Scientist: The target is the guanine nucleotide exchange factor MSS4 homolog from Brachycera: MSDSCLKDEVLNNKNKQDVHCQFCHSLVLKAQQGIYEVKQFDLPLIHQKNTKDINTIETESLEDFWVIDDMFTFENIGFSNTVDKRKFLICADCEMGPVGYHDIETKKCFVALKRVHHGNEKPQ

The starting minibinder is: GPLEFARAGQEAARRALPGDPRLSRRLERQFRAMVDVADGDPELFRELLERMASHVDQAALRSPAFRGALARLAGSNEYAQFFLRVLQ

Here is the predicted structure of the unmutated complex.
Amino acid sequence: MSDSCLKDEVLNNKNKQDVHCQFCHSLVLKAQQGIYEVKQFDLPLIHQKNTKDINTIETESLEDFWVIDDMFTFENIGFSNTVDKRKFLICADCEMGPVGYHDIETKKCFVALKRVHHGNEKPQ
Amino acid sequence: GPLEFARAGQEAARRALPGDPRLSRRLERQFRAMVDVADGDPELFRELLERMASHVDQAALRSPAFRGALARLAGSNEYAQFFLRVLQ
Repeated sequence: MSDSCLKDEVLNNKNKQDVHCQFCHSLVLKAQQGIYEVKQFDLPLIHQKNTKDINTIETESLEDFWVIDDMFTFENIGFSNTVDKRKFLICADCEMGPVGYHDIETKKCFVALKRVHHGNEKPQ
Repeated sequence: GPLEFARAGQEAARRALPGDPRLSRRLERQFRAMVDVADGDPELFRELLERMASHVDQAALRSPAFRGALARLAGSNEYAQFFLRVLQ
């Protein structure tokens, strides 16, 4: 999704629509529960194309996030094992991800706008 | 004491991560997430459990149907037992 389309999902600095898993369409976060923040983070790819080197993780630089400061706000979220000082966020139903990360020190969750589906309509 | 209680609850929640069809899927997701975030820290687990309880619909928490269902599950499900204790 283009960056200009991502701005259409922000209303009063929060998610305009419900947020769903891109794969199983499970509801992740209700409308108006995440706060929009622009923050650069190198998030691992969902599909790691080069699996021969287990010490190398392919990442994508992402900048647009929904920030949630209480993990129980989510309708559906899972947490991976700790990597460095972070945990990665996954869909709790289908386990696909990462869709974002959790900062252990600040206890905030960051859901990447490009890693989720906005709106209740299933994608084609 | 309190730390032993939190530790026992964390272990029970971790063992019950596979779904119990008598518990709501959202509650199961929340227990599972709480175990993963606490990462073996019993004091953090107790804090998270108290916070999780504050997010549950208060009318649902007081409902005789919900409490009855949870009490029936507590006979066969460790984390239902633990959750019921937190609600007391």

Colleague: All structures and outcomes here are computed predictions; nothing is measured.

Scientist: Binder R26 and R29 form salt bridges with target E75 and D93, and binder R51 rests against target D70 and F72. Would R26->L, R29->H and R51->Y make a stronger or weaker candidate?

Colleague: Much weaker, the prediction suggests, with no reliable binding position. Losing two salt bridges is a plausible cause, though the mutations' effects cannot be separated.

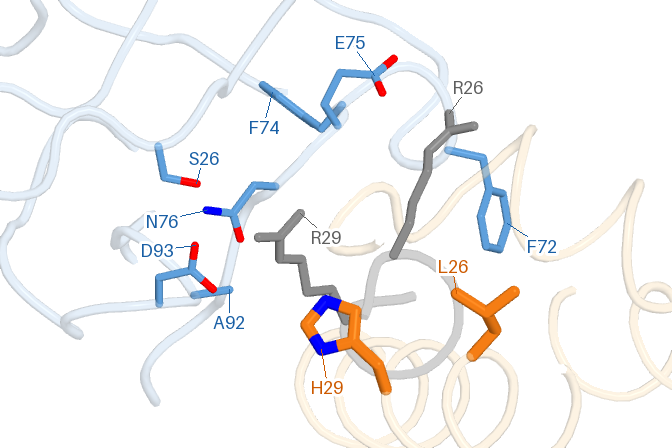
R29->H and R26->L near target F72, E75 and D93, with old side chains gray, new ones orange and target residues blue. These views use one predicted model apiece and draw its polar contacts as dashes; some don't hold up in repeat predictions, and the text doesn't count them.

Scientist: Binder Q30 and M34 touch target F72, while binder R32 pairs with target E95. Rank Q30->Y, R32->K and M34->K against the template, the best design so far.

Colleague: The template is predicted to bind far more strongly. The mutant has no settled placement, perhaps because lysine 34 brings a charge into a greasy contact.

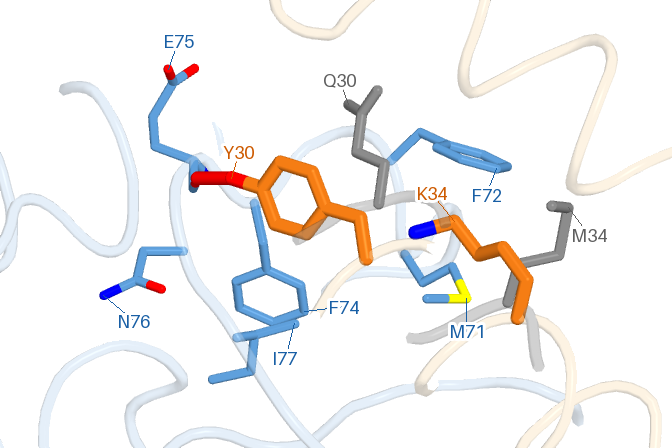
M34->K and Q30->Y near target M71 and F72.

Scientist: Binder V37 touches target M71 and F79. Binder L48 and H55 meet target F72, with H55 also hydrogen-bonding to target D70. What is the impact of V37->L, L48->A and H55->R?

Colleague: Predicted binding strength increases greatly, and this becomes the template. L37 reaches target F79, K87 and H102, A48 only grazes F72, and R55 forms salt bridges with target D69 and D70. Arginine probably suits that acidic pair, and leucine may fill its space better, but neither is tested alone.

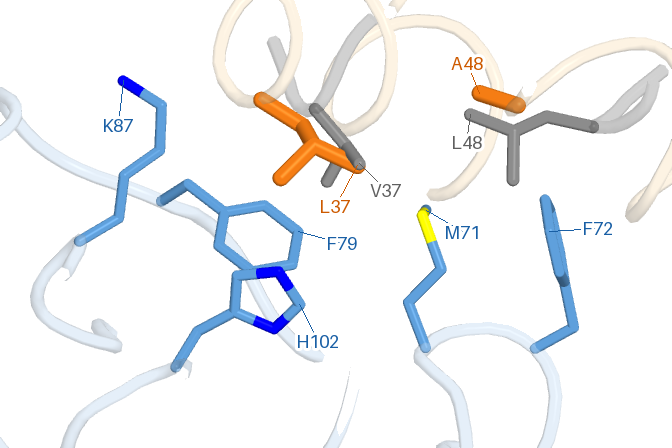
V37->L and L48->A with target M71, F72, F79, K87 and H102.

Scientist: Binder R22 brushes target L27, binder E43 has no lasting contact, and binder M52 leans on target F72. Are R22->Y, E43->R and M52->R good or bad news for binding?

Colleague: Very bad news, by prediction, and no convincing complex emerges. Replacing methionine with a charged side chain may spoil the packing around target F72.

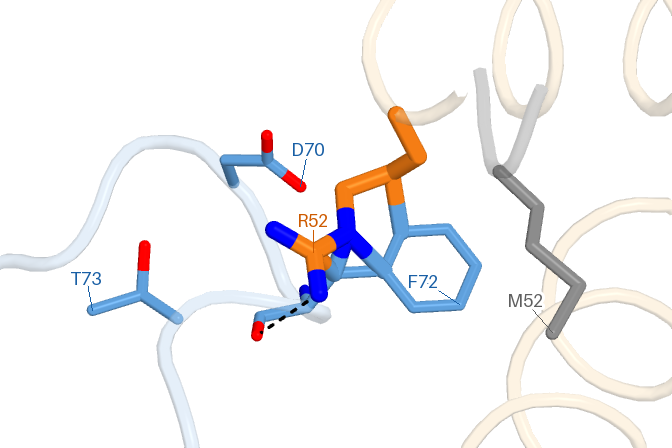
M52->R near target D70, F72 and T73.

Scientist: Binder R29 pairs with target D93, binder A33 touches target F79, and binder D39 pairs with target K87. Does a mutant with R29->H, A33->M and D39->G retain less affinity than the template?

Colleague: Yes, far less is expected. The binder shifts: H29 hydrogen-bonds to target E95, M33 meets target M71 and I77 through F79, and G39 has no partner. Lost salt bridges, including binder R25's to target D93, and extra bulk at 33 could both contribute.

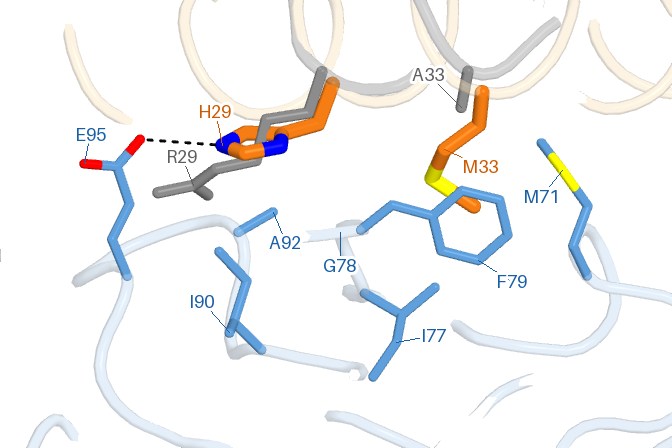
R29->H and A33->M near target M71, F79 and E95, with the old binder overlaid on the new pose.

Scientist: Binder E47 pairs with target K107, while binder R22 and M52 sit by target L27 and F72. Would R22->Y, E47->D and M52->R make binding stronger or weaker?

Colleague: Far weaker, it seems from the prediction, which cannot place the mutant reliably. R22->Y and M52->R fare this way with either third mutation, so suspicion falls on that pair.

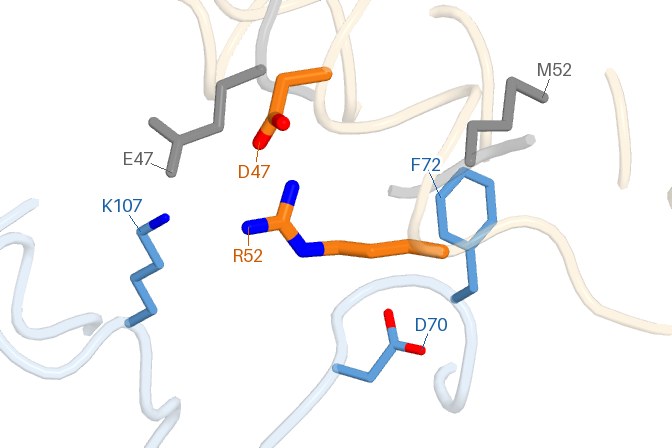
M52->R and E47->D near target D70, F72 and K107.

Scientist: Binder R26 pairs with target E75 and hydrogen-bonds to the target backbone at F72, T73 and F74. Binder Q30 bonds to F72's backbone too, and binder E47 pairs with target K107. How do R26->V, Q30->M and E47->A rank against the template?

Colleague: The template's computed binding is stronger. V26 and M30 still touch target E75 and F72, but those hydrogen bonds and salt bridges vanish. Nonpolar contact apparently cannot replace them all.

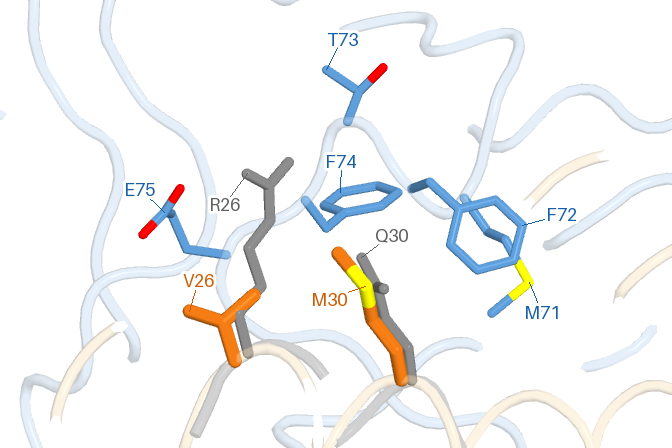
R26->V and Q30->M beside target M71 through E75.

Scientist: Binder R25 and R29 both pair with target D93, and binder R26 with target E75. What do R25->E, R26->V and R29->L do to binding strength?

Colleague: It decreases sharply in the prediction. E25 puts a negative charge beside target D93, while V26 and L29 merely rest against target E75 and N76. Trading attraction for repulsion at this acidic patch is the likely cost.

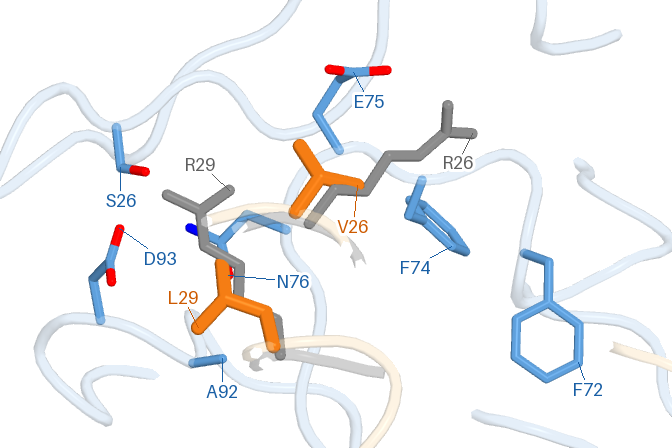
R29->L and R26->V near target E75, N76 and D93.

Scientist: Binder D36 touches target F79, binder R51 pairs with target D70, and binder R51 and V56 both contact target F72. Are D36->L, R51->W and V56->F good or bad news?

Colleague: Very bad for predicted binding, with no trustworthy arrangement. Two large rings may crowd target F72, and position 51 can no longer form a salt bridge with target D70.

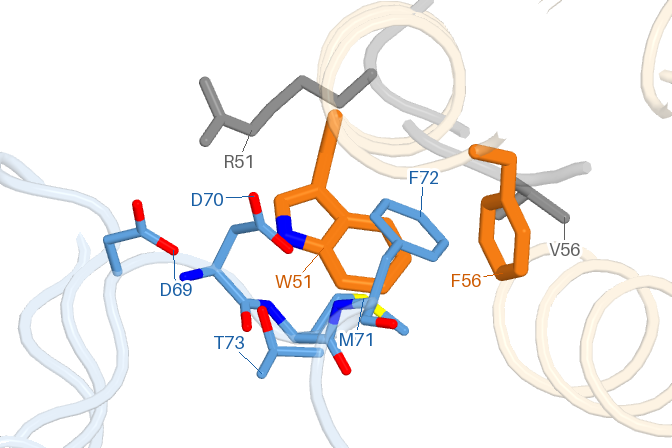
R51->W and V56->F near target D70 and F72, with the mutant overlaid on the earlier design's pose.

Scientist: Binder R29 pairs with target D93 and hydrogen-bonds to the backbone of target E75, while binder Q30 and D36 lie against target F72 and F79. Do R29->T, Q30->Y and D36->F leave less affinity than the template has?

Colleague: Yes, much less, as modelled. Y30 meets target M71 and F72 and bonds to the backbone of F72 and F74, and F36 touches target F79 and N81. But the short T29 only skims target I77 and A92. The added aromatic contacts probably do not make up for the arginine's reach and charge.

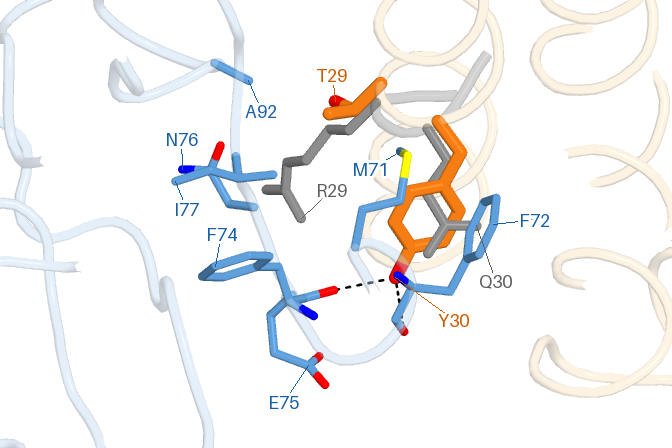
R29->T and Q30->Y near target M71, F72, F74, I77 and A92.

Scientist: Binder R29, D36 and M52 contact target D93, F79 and F72, respectively. Would R29->Y, D36->I and M52->I give a stronger or weaker candidate?

Colleague: A far weaker one is predicted, and its position on the target is uncertain. Tyrosine cannot reproduce arginine's salt bridge, and isoleucine, branched near the backbone, may fit these helices awkwardly.

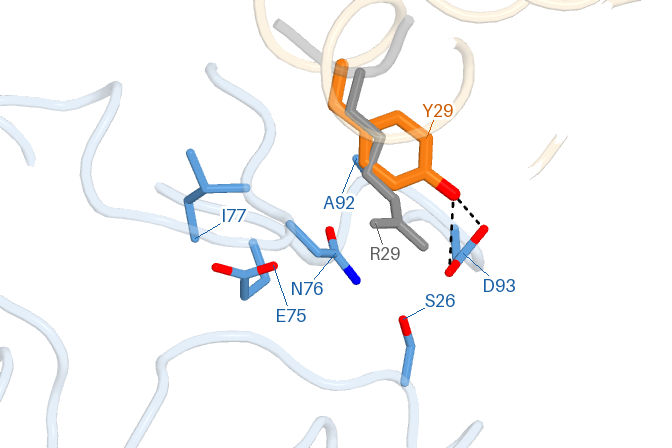
R29->Y near target E75, N76, A92 and D93.

Scientist: Binder R26 holds target E75 and the backbone just before it, binder A33 sits against target F79, and binder R51 pairs with target D70. Rank R26->K, A33->M and R51->I against the template.

Colleague: The template is expected to bind much more strongly, and no dependable complex appears for the mutant. Lysine keeps the charge but lacks arginine's broad, flat hydrogen-bonding group. Methionine may also be too bulky at 33, and isoleucine offers target D70 no charge.

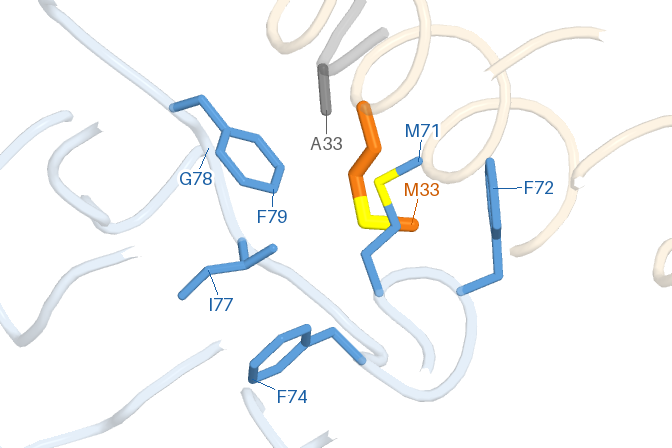
A33->M near target M71, I77, G78 and F79.

Scientist: Binder Q30 touches target F72 and bonds to its backbone, binder E50 has no lasting partner, and binder R51 meets target D70 and F72. What is the impact of Q30->H, E50->R and R51->S?

Colleague: Computed binding strength is about the same, so the template stays. H30 still rests on target F72, R50 stays clear of the target, and S51 hydrogen-bonds to target D70 while touching F72. This suggests that neither the backbone bond from 30 nor the salt bridge from 51 is essential, at least in this combination.

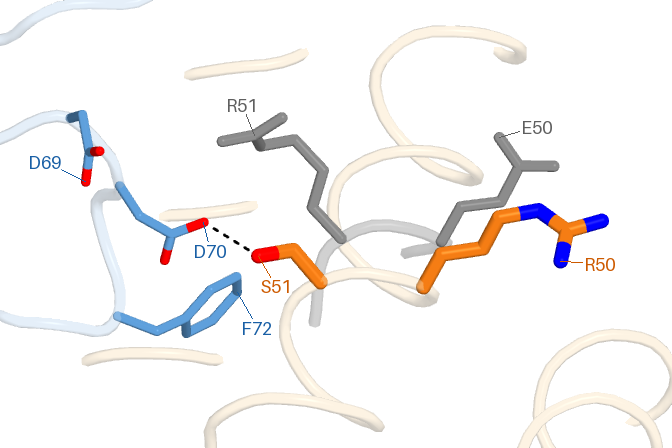
R51->S and E50->R with target D69, D70 and F72.

Scientist: Binder R29 and R51 pair with target D93 and D70, and binder L37 lies among target F79, K87 and H102. Are R29->K, L37->A and R51->P good or bad news for binding?

Colleague: Very bad news, according to the prediction, which finds no clear way for the two to meet. Proline tends to disrupt a helix, alanine probably leaves a gap where leucine sits, and lysine may not match arginine's hydrogen bonds. Any of them could be responsible.

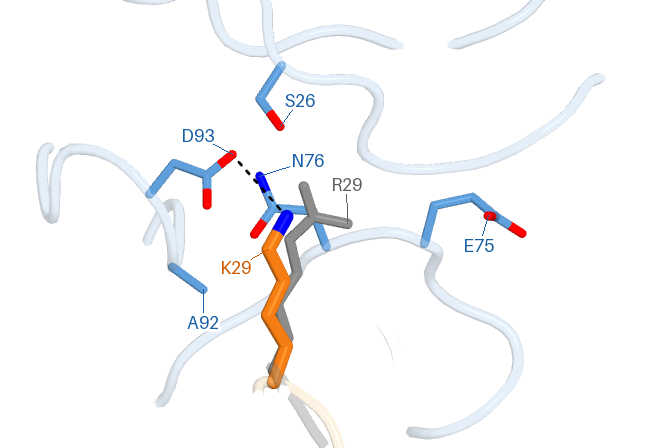
R29->K near target E75, N76, A92 and D93.

Scientist: Binder Q30 and A33 touch target F72 and F79, and binder R55 bridges target D69 and D70. Does a mutant with Q30->W, A33->H and R55->E retain less affinity than the template?

Colleague: Yes, its predicted affinity is far lower, and its placement is unreliable. Glutamate at 55 would likely be repelled by the two aspartates, and the rings at 30 and 33 may keep the helix from sitting close.

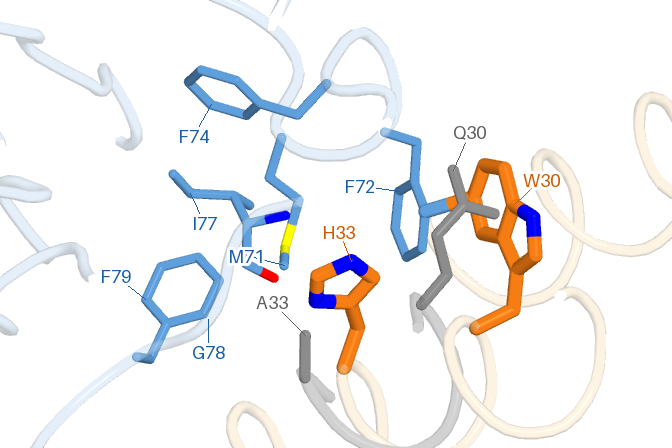
A33->H and Q30->W near target M71, F72, I77 and F79.

Scientist: Binder R26 and R29 form salt bridges with target E75 and D93, and binder A33 rests on target F79. Would R26->E, R29->K and A33->S make a stronger or weaker candidate?

Colleague: Much weaker, as computed. K29 keeps a salt bridge to target D93 and S33 still touches target F79, but E26 lands near the like-charged D93. The binder shifts, and its R25 loses hold of D93. The charge reversal is a likely cause, though all three mutations may play a part.

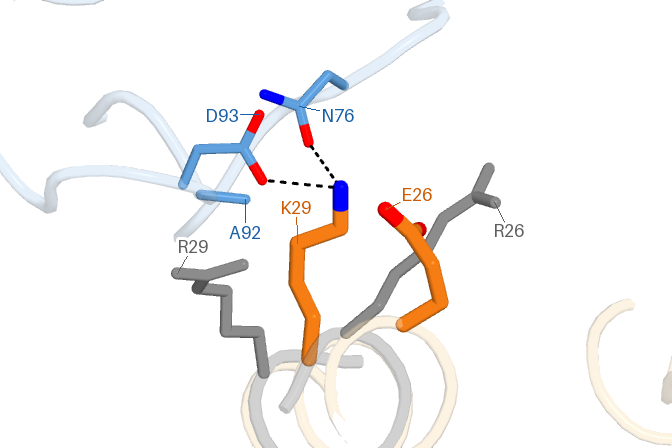
R29->K and R26->E near target N76, A92 and D93, with the old binder overlaid on the new pose.

Scientist: Binder R25 pairs with target D93, binder L37 contacts target F79, K87 and H102, and binder R51 pairs with target D70. Which binds more strongly, the template or a mutant with R25->E, L37->F and R51->F?

Colleague: The template, by a wide predicted margin, and the mutant has no well-defined seat. Two positive charges facing target aspartates are gone, one of them reversed, and phenylalanine may be too large for the space at 37.

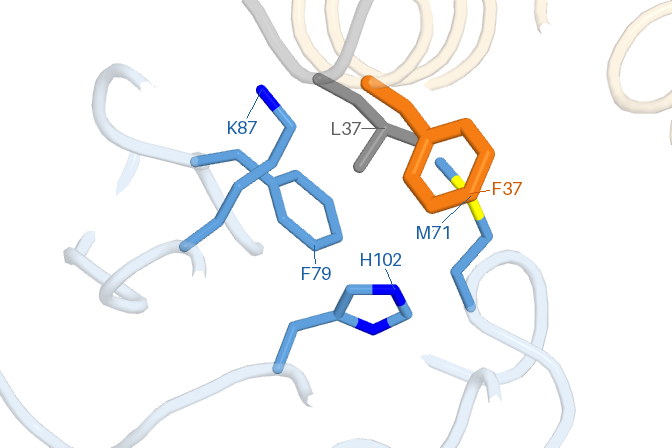
L37->F near target M71, F79, K87 and H102.

Scientist: Binder E47 forms a salt bridge with target K107, while binder L49 and P64 make no lasting contact with the target. How do E47->D, L49->M and P64->E affect binding strength?

Colleague: It is predicted to increase, and this becomes the template. The shorter D47 only brushes target K107, which binder R51 now touches, and neither M49 nor E64 has a steady partner on the target. These contacts do not explain the gain.

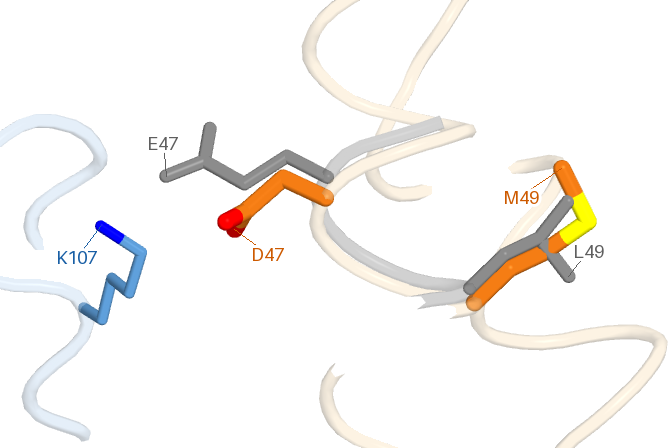
E47->D and L49->M with target K107.

Scientist: Which design is best overall?

Colleague: The one carrying V37->L, L48->A and H55->R together with E47->D, L49->M and P64->E. It is predicted to bind far better than the start, with a confidently modelled interface. Its sequence is: GPLEFARAGQEAARRALPGDPRLSRRLERQFRAMVDLADGDPELFRDAMERMASRVDQAALRSEAFRGALARLAGSNEYAQFFLRVLQ

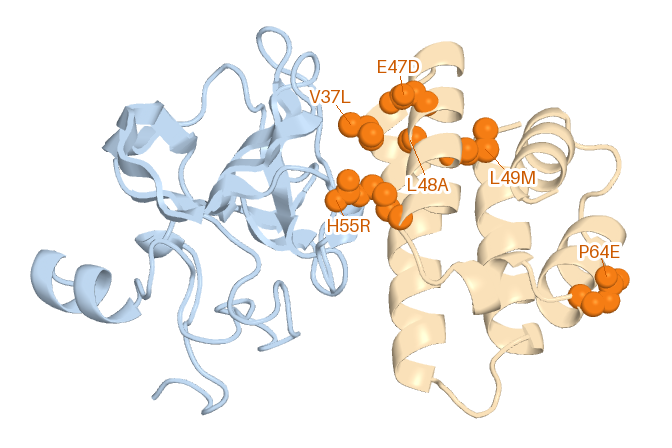
The whole final complex, with the target pale blue, the binder pale orange and side chains that differ from the start as orange spheres.

Scientist: What does this target want from a binder?

Colleague: The predictions favor arginines facing its acidic residues: binder R25 and R29 at target D93, binder R26 at target E75, and binder R55 at target D69 and D70. R26 and R29 also hydrogen-bond to the target backbone, and every mutant replacing either fares worse, though always alongside other mutations. Binder position 51 seems less strict, since serine is tolerated there in one combination. Opposite target K49 and K87, the best design places the acidic D36 and D39.

They also favor modestly sized side chains around two target phenylalanines. Binder Q30, M34, M52 and V56 surround target F72, while a small binder A33 and the leucine at 37 meet target F79. They argue against acidic residues at binder positions 25, 26 and 55, positive charges at 34 and 52, bulk at 33, and aromatic rings or proline at 51, though each of these warnings is inferred from mutations made together.